Interviewer: The target is mitochondrial succinate dehydrogenase assembly factor 2 from Rhabditina, possibly just one domain: MFSSTPAASTAAEDLDLMRARLLYQSKKRGILENDILIGTFAERYLPKMTQEQLESYDKLINGEHMEWDLFYYMSGRKEPPADVANSSAFKLIKAFVDKKQFAGDSEAK

The starting binder is a nanobody: QVQLVESGGALVQPGGSLRLSCAASGFTSDVVSMRWYRQAPGKEREWVATILWILNLSAYEDSVKGRFTISRDDARNTVYLQMNSLKPEDTAVYYCAKVDLDSSGRGFVSSWGQGTQVTVSS

Where do they meet?

Designer: Every structure and binding outcome here is a computer prediction, not a measurement. The site is mostly helical. The target offers a hydrophobic stretch of Leu32, Ile36 and Leu37 around acidic Glu33, and an aromatic patch of Trp68, Phe71 and Tyr72 near Arg77. Numbers run sequentially along each chain, without an antibody scheme.

Interviewer: Each trial mutates the incumbent, the best binder so far. Is L101F predicted to strengthen or weaken binding?

Designer: Predicted to strengthen it, so this becomes the incumbent. In CDR3, Leu101 rests against the target's Trp68, Tyr72 and Arg77. Phenylalanine keeps those and adds Phe71, although the binder's Gly105 loses a backbone hydrogen bond. A broad ring plausibly suits these aromatic neighbours.

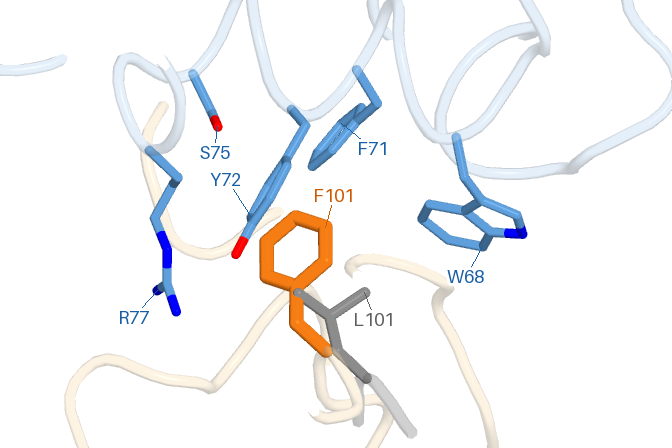
L101F, with the old side chain gray, the new one orange, and target Trp68, Phe71, Tyr72 and Arg77 blue. Dashes in these pictures mark polar contacts in a single prediction; the text follows the consensus of the predictions, so the two can differ.

Interviewer: Would L52G make a stronger or a weaker candidate?

Designer: Far weaker, the prediction suggests. Leu52 in CDR2 nestles against the target's Glu33, Ile36 and Leu37. With glycine, the binder cannot be placed reliably, probably because it loses a central hydrophobic anchor.

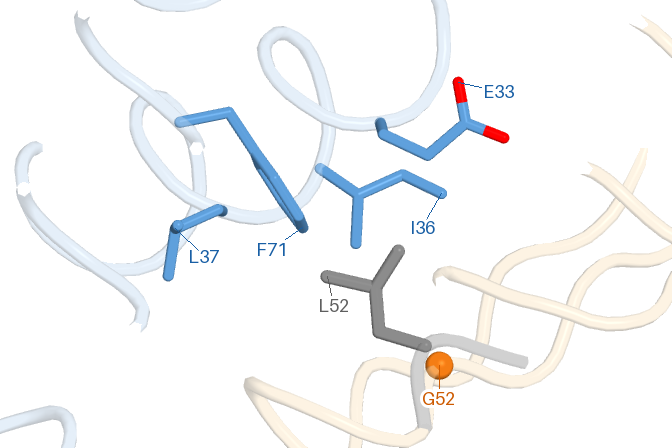
L52G laid onto the earlier pose, with target Glu33, Ile36, Leu37 and Phe71.

Interviewer: Your verdict on V31F: tighter, looser or the same?

Designer: Looser, as modelled. The side chain of Val31 in CDR1 only grazes the target's Arg77, and phenylalanine finds no consistent partner. The contacts say little more about why it does worse.

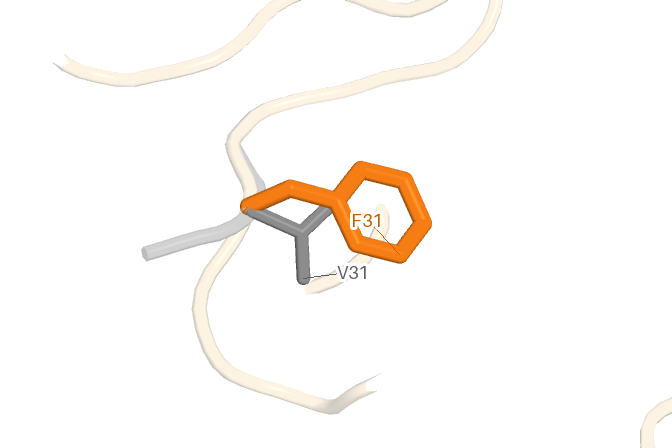
V31F, with no target residue close enough to draw.

Interviewer: What would you expect S33G/L52F to do to binding?

Designer: I would expect it to weaken greatly. Ser33 in CDR1 hydrogen-bonds to the target's Glu33, which the binder's Leu52 also touches. The variant has no dependable placement, and this trial cannot separate losing the hydroxyl from adding the ring.

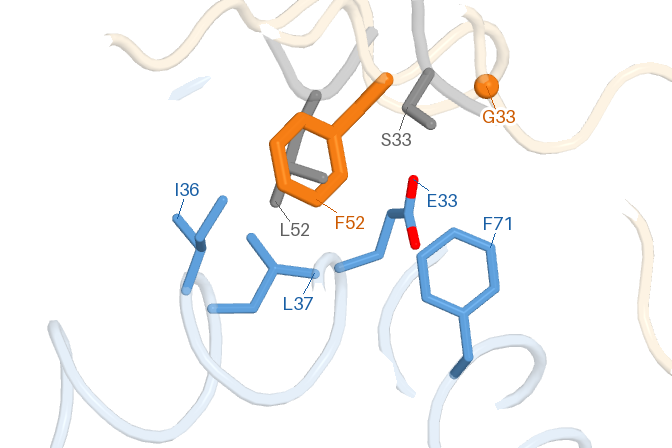
S33G/L52F, with target Glu33, Ile36, Leu37 and Phe71.

Interviewer: Is V32K/N56S predicted to improve on the incumbent?

Designer: No, a large step backward. Val32 in CDR1 sits against the target's Glu33, Trp68 and Phe71. Lysine instead meets target Tyr72 and brings its positive charge near Arg77, while the binder's Phe101 loses aromatic contacts. Position 56 in CDR2 has no lasting contact either way, so I suspect charge repulsion, though neither mutation is isolated.

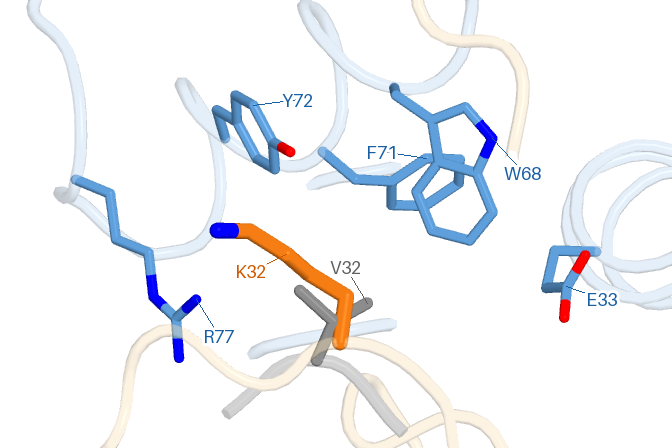
V32K, with target Glu33, Trp68, Phe71, Tyr72 and Arg77.

Interviewer: Is S58K/R106G predicted to strengthen or weaken binding?

Designer: Predicted to strengthen it, and both mutations carry forward. Position 58 in CDR2 has no regular partner before or after. Arg106 in CDR3 leans on the target's Trp68, which glycine merely brushes. Elsewhere, the binder's Ile54 gains target Gln101, its Val99 gains Trp68, and its Asp102 backbone bonds to Tyr72, while its Phe101 leaves Trp68 and Phe71. Glycine may let the loop resettle, but the credit belongs to the pair.

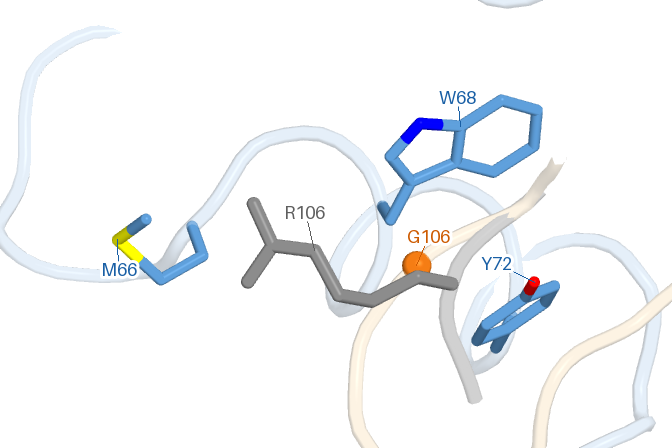
R106G, with target Met66, Trp68 and Tyr72.

Interviewer: Would R35M/F101I be a stronger or a weaker candidate?

Designer: Weaker, by prediction. Methionine preserves the contact between Arg35 in CDR1 and the target's Leu32, but not the salt bridge to Glu33. Isoleucine, like Phe101, touches target Tyr72 and Arg77, though CDR3's backbone bonds rearrange. The missing charge is a plausible contributor.

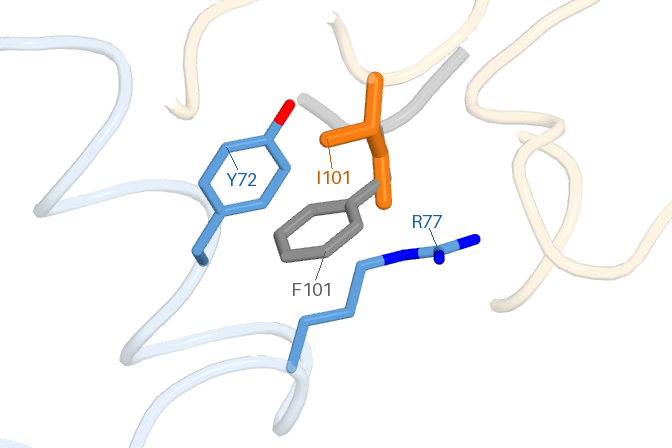
F101I, with target Tyr72 and Arg77.

Interviewer: Tighter, looser or the same for K58Y/A59L/D102I?

Designer: Looser, as computed. In CDR2, Tyr58 reaches the target's Lys109, and Leu59 touches Ile36 as alanine does. In CDR3, Ile102 loses the backbone bond to target Tyr72. The pose shifts, and the binder's Thr50 and Leu52 come off Ile36. Added bulk may displace useful contacts, but no single mutation can be blamed.

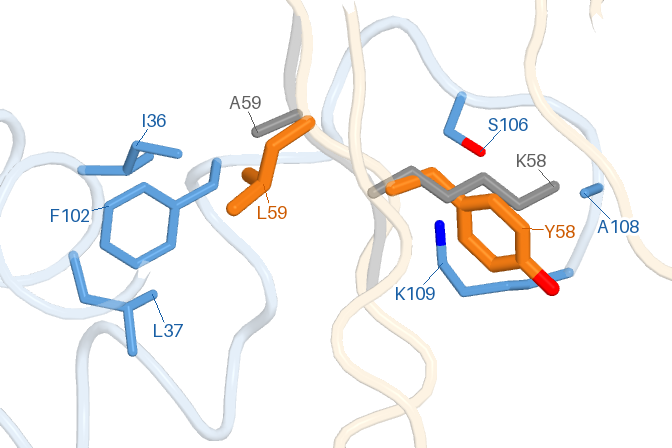
K58Y/A59L, with the old binder laid onto the new pose, beside target Ile36, Leu37 and Lys109.

Interviewer: What do you expect from D30M/A59V/G107S?

Designer: Much weaker predicted binding. In the incumbent, Asp30 in CDR1 skims target Arg77, Ala59 touches target Ile36, and the Gly107 backbone in CDR3 bonds to target Tyr72. The variant's pose is too uncertain for contacts to explain the loss.

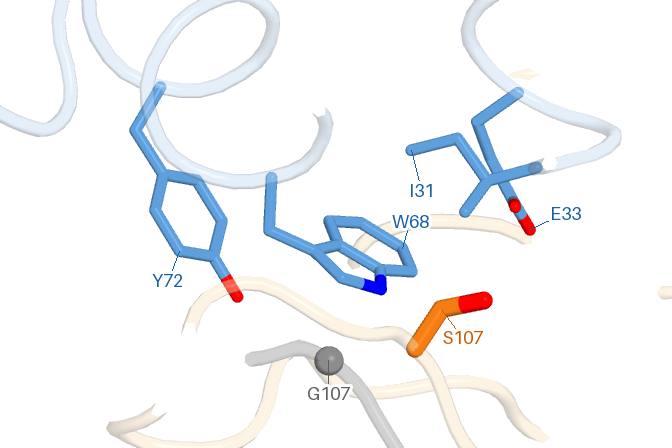
G107S laid onto the earlier pose, with target Ile31, Glu33, Trp68 and Tyr72.

Interviewer: Is R35V predicted to be an improvement?

Designer: No, a step backward. Short, neutral valine gives up both the contact with target Leu32 and the salt bridge to Glu33. This trial isolates the position, suggesting that arginine's reach and charge matter, which also fits the methionine variant.

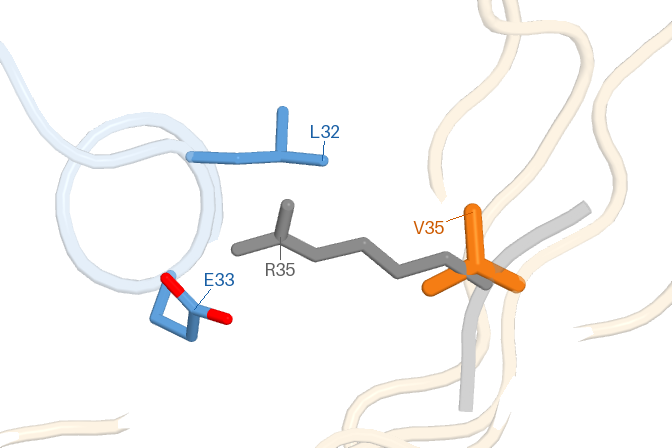
R35V, with target Leu32 and Glu33.

Interviewer: Is T50L predicted to strengthen or weaken binding?

Designer: Predicted to weaken it. Thr50 in CDR2 touches the target's Ile36, and leucine extends to Leu32 and Glu33 too. However, the binder's Leu52 loses its hold on target Ile36 and Leu37. The larger side chain seems to gain contacts at its neighbour's expense.

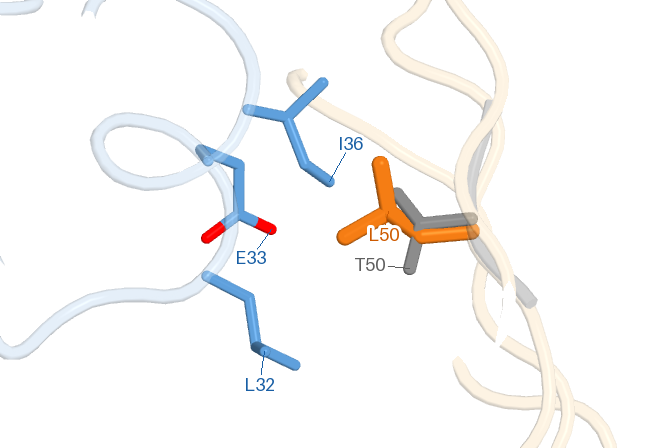
T50L, with target Leu32, Glu33 and Ile36.

Interviewer: Would S29V/T50V/G107W be stronger or weaker?

Designer: Weaker, the prediction indicates. Position 29 in CDR1 loses its backbone bond to target Arg77, while Val50 stays on target Ile36. Trp107 trades the backbone bond to the target's Tyr72 for contact with Ile31 and a hydrogen bond to Glu33. The binder shifts, engaging its Trp53 but drawing its Val32 off the aromatic patch. Together, the gains apparently fail to repay the losses.

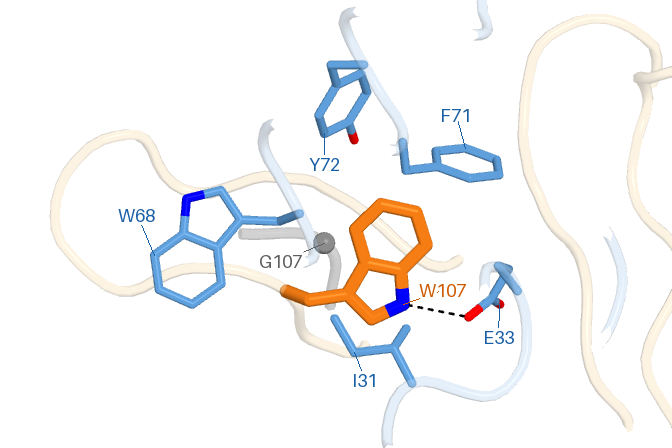
G107W, with target Ile31, Glu33, Trp68, Phe71 and Tyr72.

Interviewer: And your verdict on N56T/G107L?

Designer: About the same predicted binding, so the incumbent stays. Thr56 drops a marginal contact with target Glu107. The binder's Leu107 gives up the backbone bond to the target's Tyr72 but lies against Glu33, Trp68 and Phe71. The pose moves, costing the binder's Val32 and Leu52 some packing, and the exchange seems to balance.

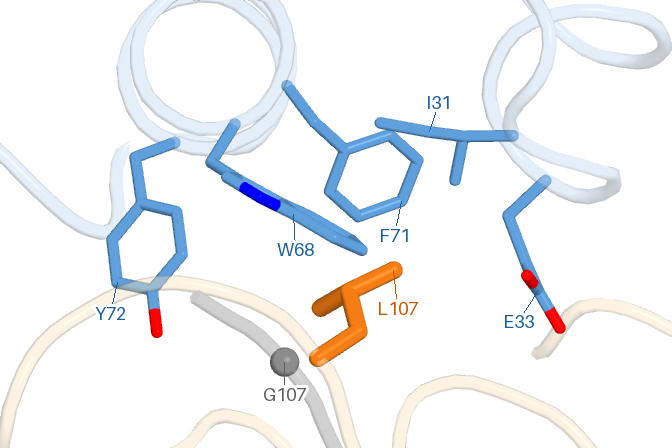
G107L, with target Ile31, Glu33, Trp68, Phe71 and Tyr72.

Interviewer: What would you expect L52F alone to do?

Designer: I would expect weaker binding. The ring retains the target's Glu33 and Ile36 but swaps Leu37 for Phe71, and the binder's Thr50 and Ile54 lose contacts. Since glycine also does worse, leucine's size and shape appear to fit. The drop is milder than with S33G/L52F, hinting that Ser33 matters, although the incumbents differ.

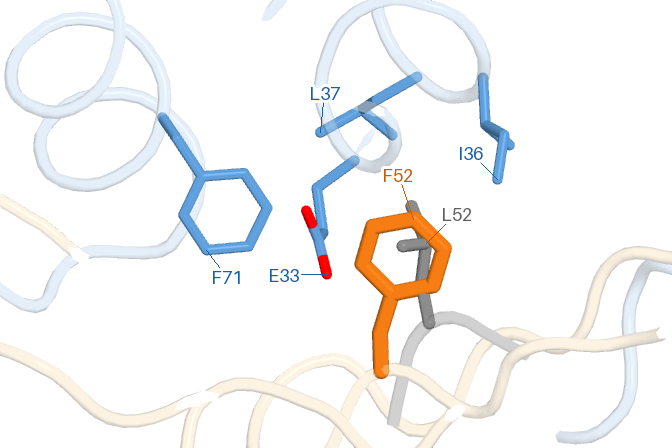
L52F, with target Glu33, Ile36, Leu37 and Phe71.

Interviewer: Is V32I/G106Y predicted to improve on the incumbent?

Designer: No, it falls behind. Ile32 keeps valine's contacts with target Trp68 and Phe71. Tyr106 settles against target Met66 and Trp68 and bonds through its backbone to Tyr72, but the binder's Asp102 and Gly107 lose their bonds to that residue. Bulk at 106 may disturb CDR3, though isoleucine could contribute.

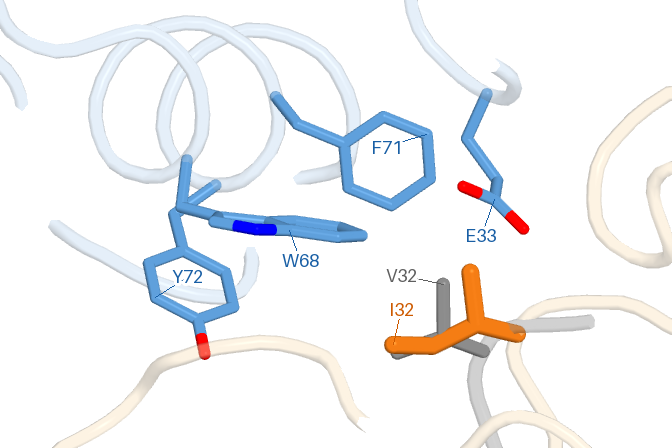
V32I, with target Glu33, Trp68, Phe71 and Tyr72.

Interviewer: Is L57R/K58N/V99R predicted to strengthen or weaken binding?

Designer: Predicted to strengthen it, making this the incumbent. In CDR2, position 57 exchanges the target's Leu37, Thr40 and Lys100 for Ile36, while 58 remains unengaged. In CDR3, position 99 leaves target Trp68 and just reaches Glu33. The binder's Asp30 gains a salt bridge to target Arg77 as its Val31 loses a backbone bond there, and its Ile54 gains target Ser75. Positive charge near Glu33 might help, but the contacts do not clearly explain the gain or single out a mutation.

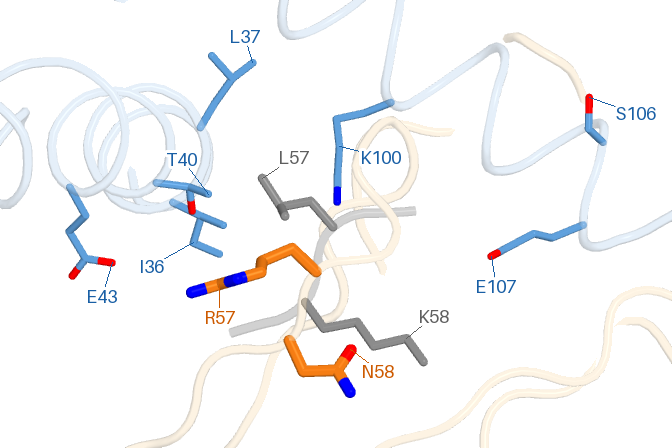
L57R/K58N, with target Ile36, Leu37, Thr40, Glu43 and Lys100.

Interviewer: Which design ranks best overall?

Designer: The one carrying L57R/S58N/V99R/L101F/R106G, predicted to bind far better than the start, with a confidently modelled interface: QVQLVESGGALVQPGGSLRLSCAASGFTSDVVSMRWYRQAPGKEREWVATILWILNRNAYEDSVKGRFTISRDDARNTVYLQMNSLKPEDTAVYYCAKRDFDSSGGGFVSSWGQGTQVTVSS

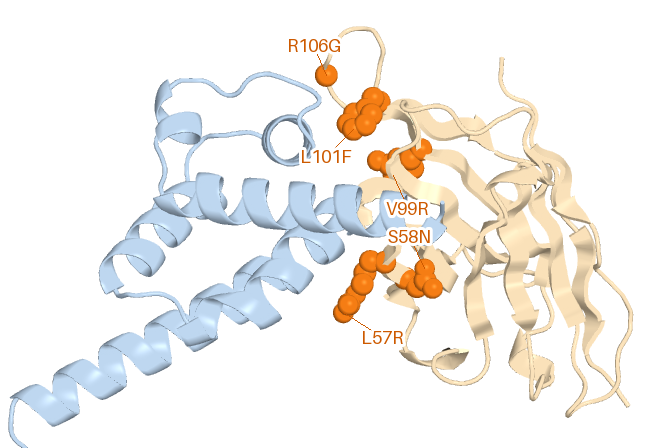
The whole final complex, target pale blue and binder pale orange, with side chains that differ from the start as orange spheres.

Interviewer: What does this target want from a binder?

Designer: The predictions favor polar partners for the target's Glu33, surrounded by well-fitted hydrophobic packing. The binder's Arg35 supplies the salt bridge and its Ser33 the hydrogen bond. Against the target's Leu32, Ile36 and Leu37, they favor leucine at binder position 52 and compact threonine at 50, supported by Trp47, Leu55 and Ala59.

For the aromatic patch, they favor the binder's small hydrophobic Val32 and aromatic Phe101. Its Phe108 also lies there, and its Asp102 and Gly107 backbones bond to target Tyr72. Binder Gly106, Arg57, Asn58 and Arg99 are supported only in combinations.

On the binder, the predictions argue against removing the charge at 35, replacing Leu52 with glycine or a ring, adding bulk at 31 or 50, and probably placing a positive charge at 32. Judge each new contact by what it displaces.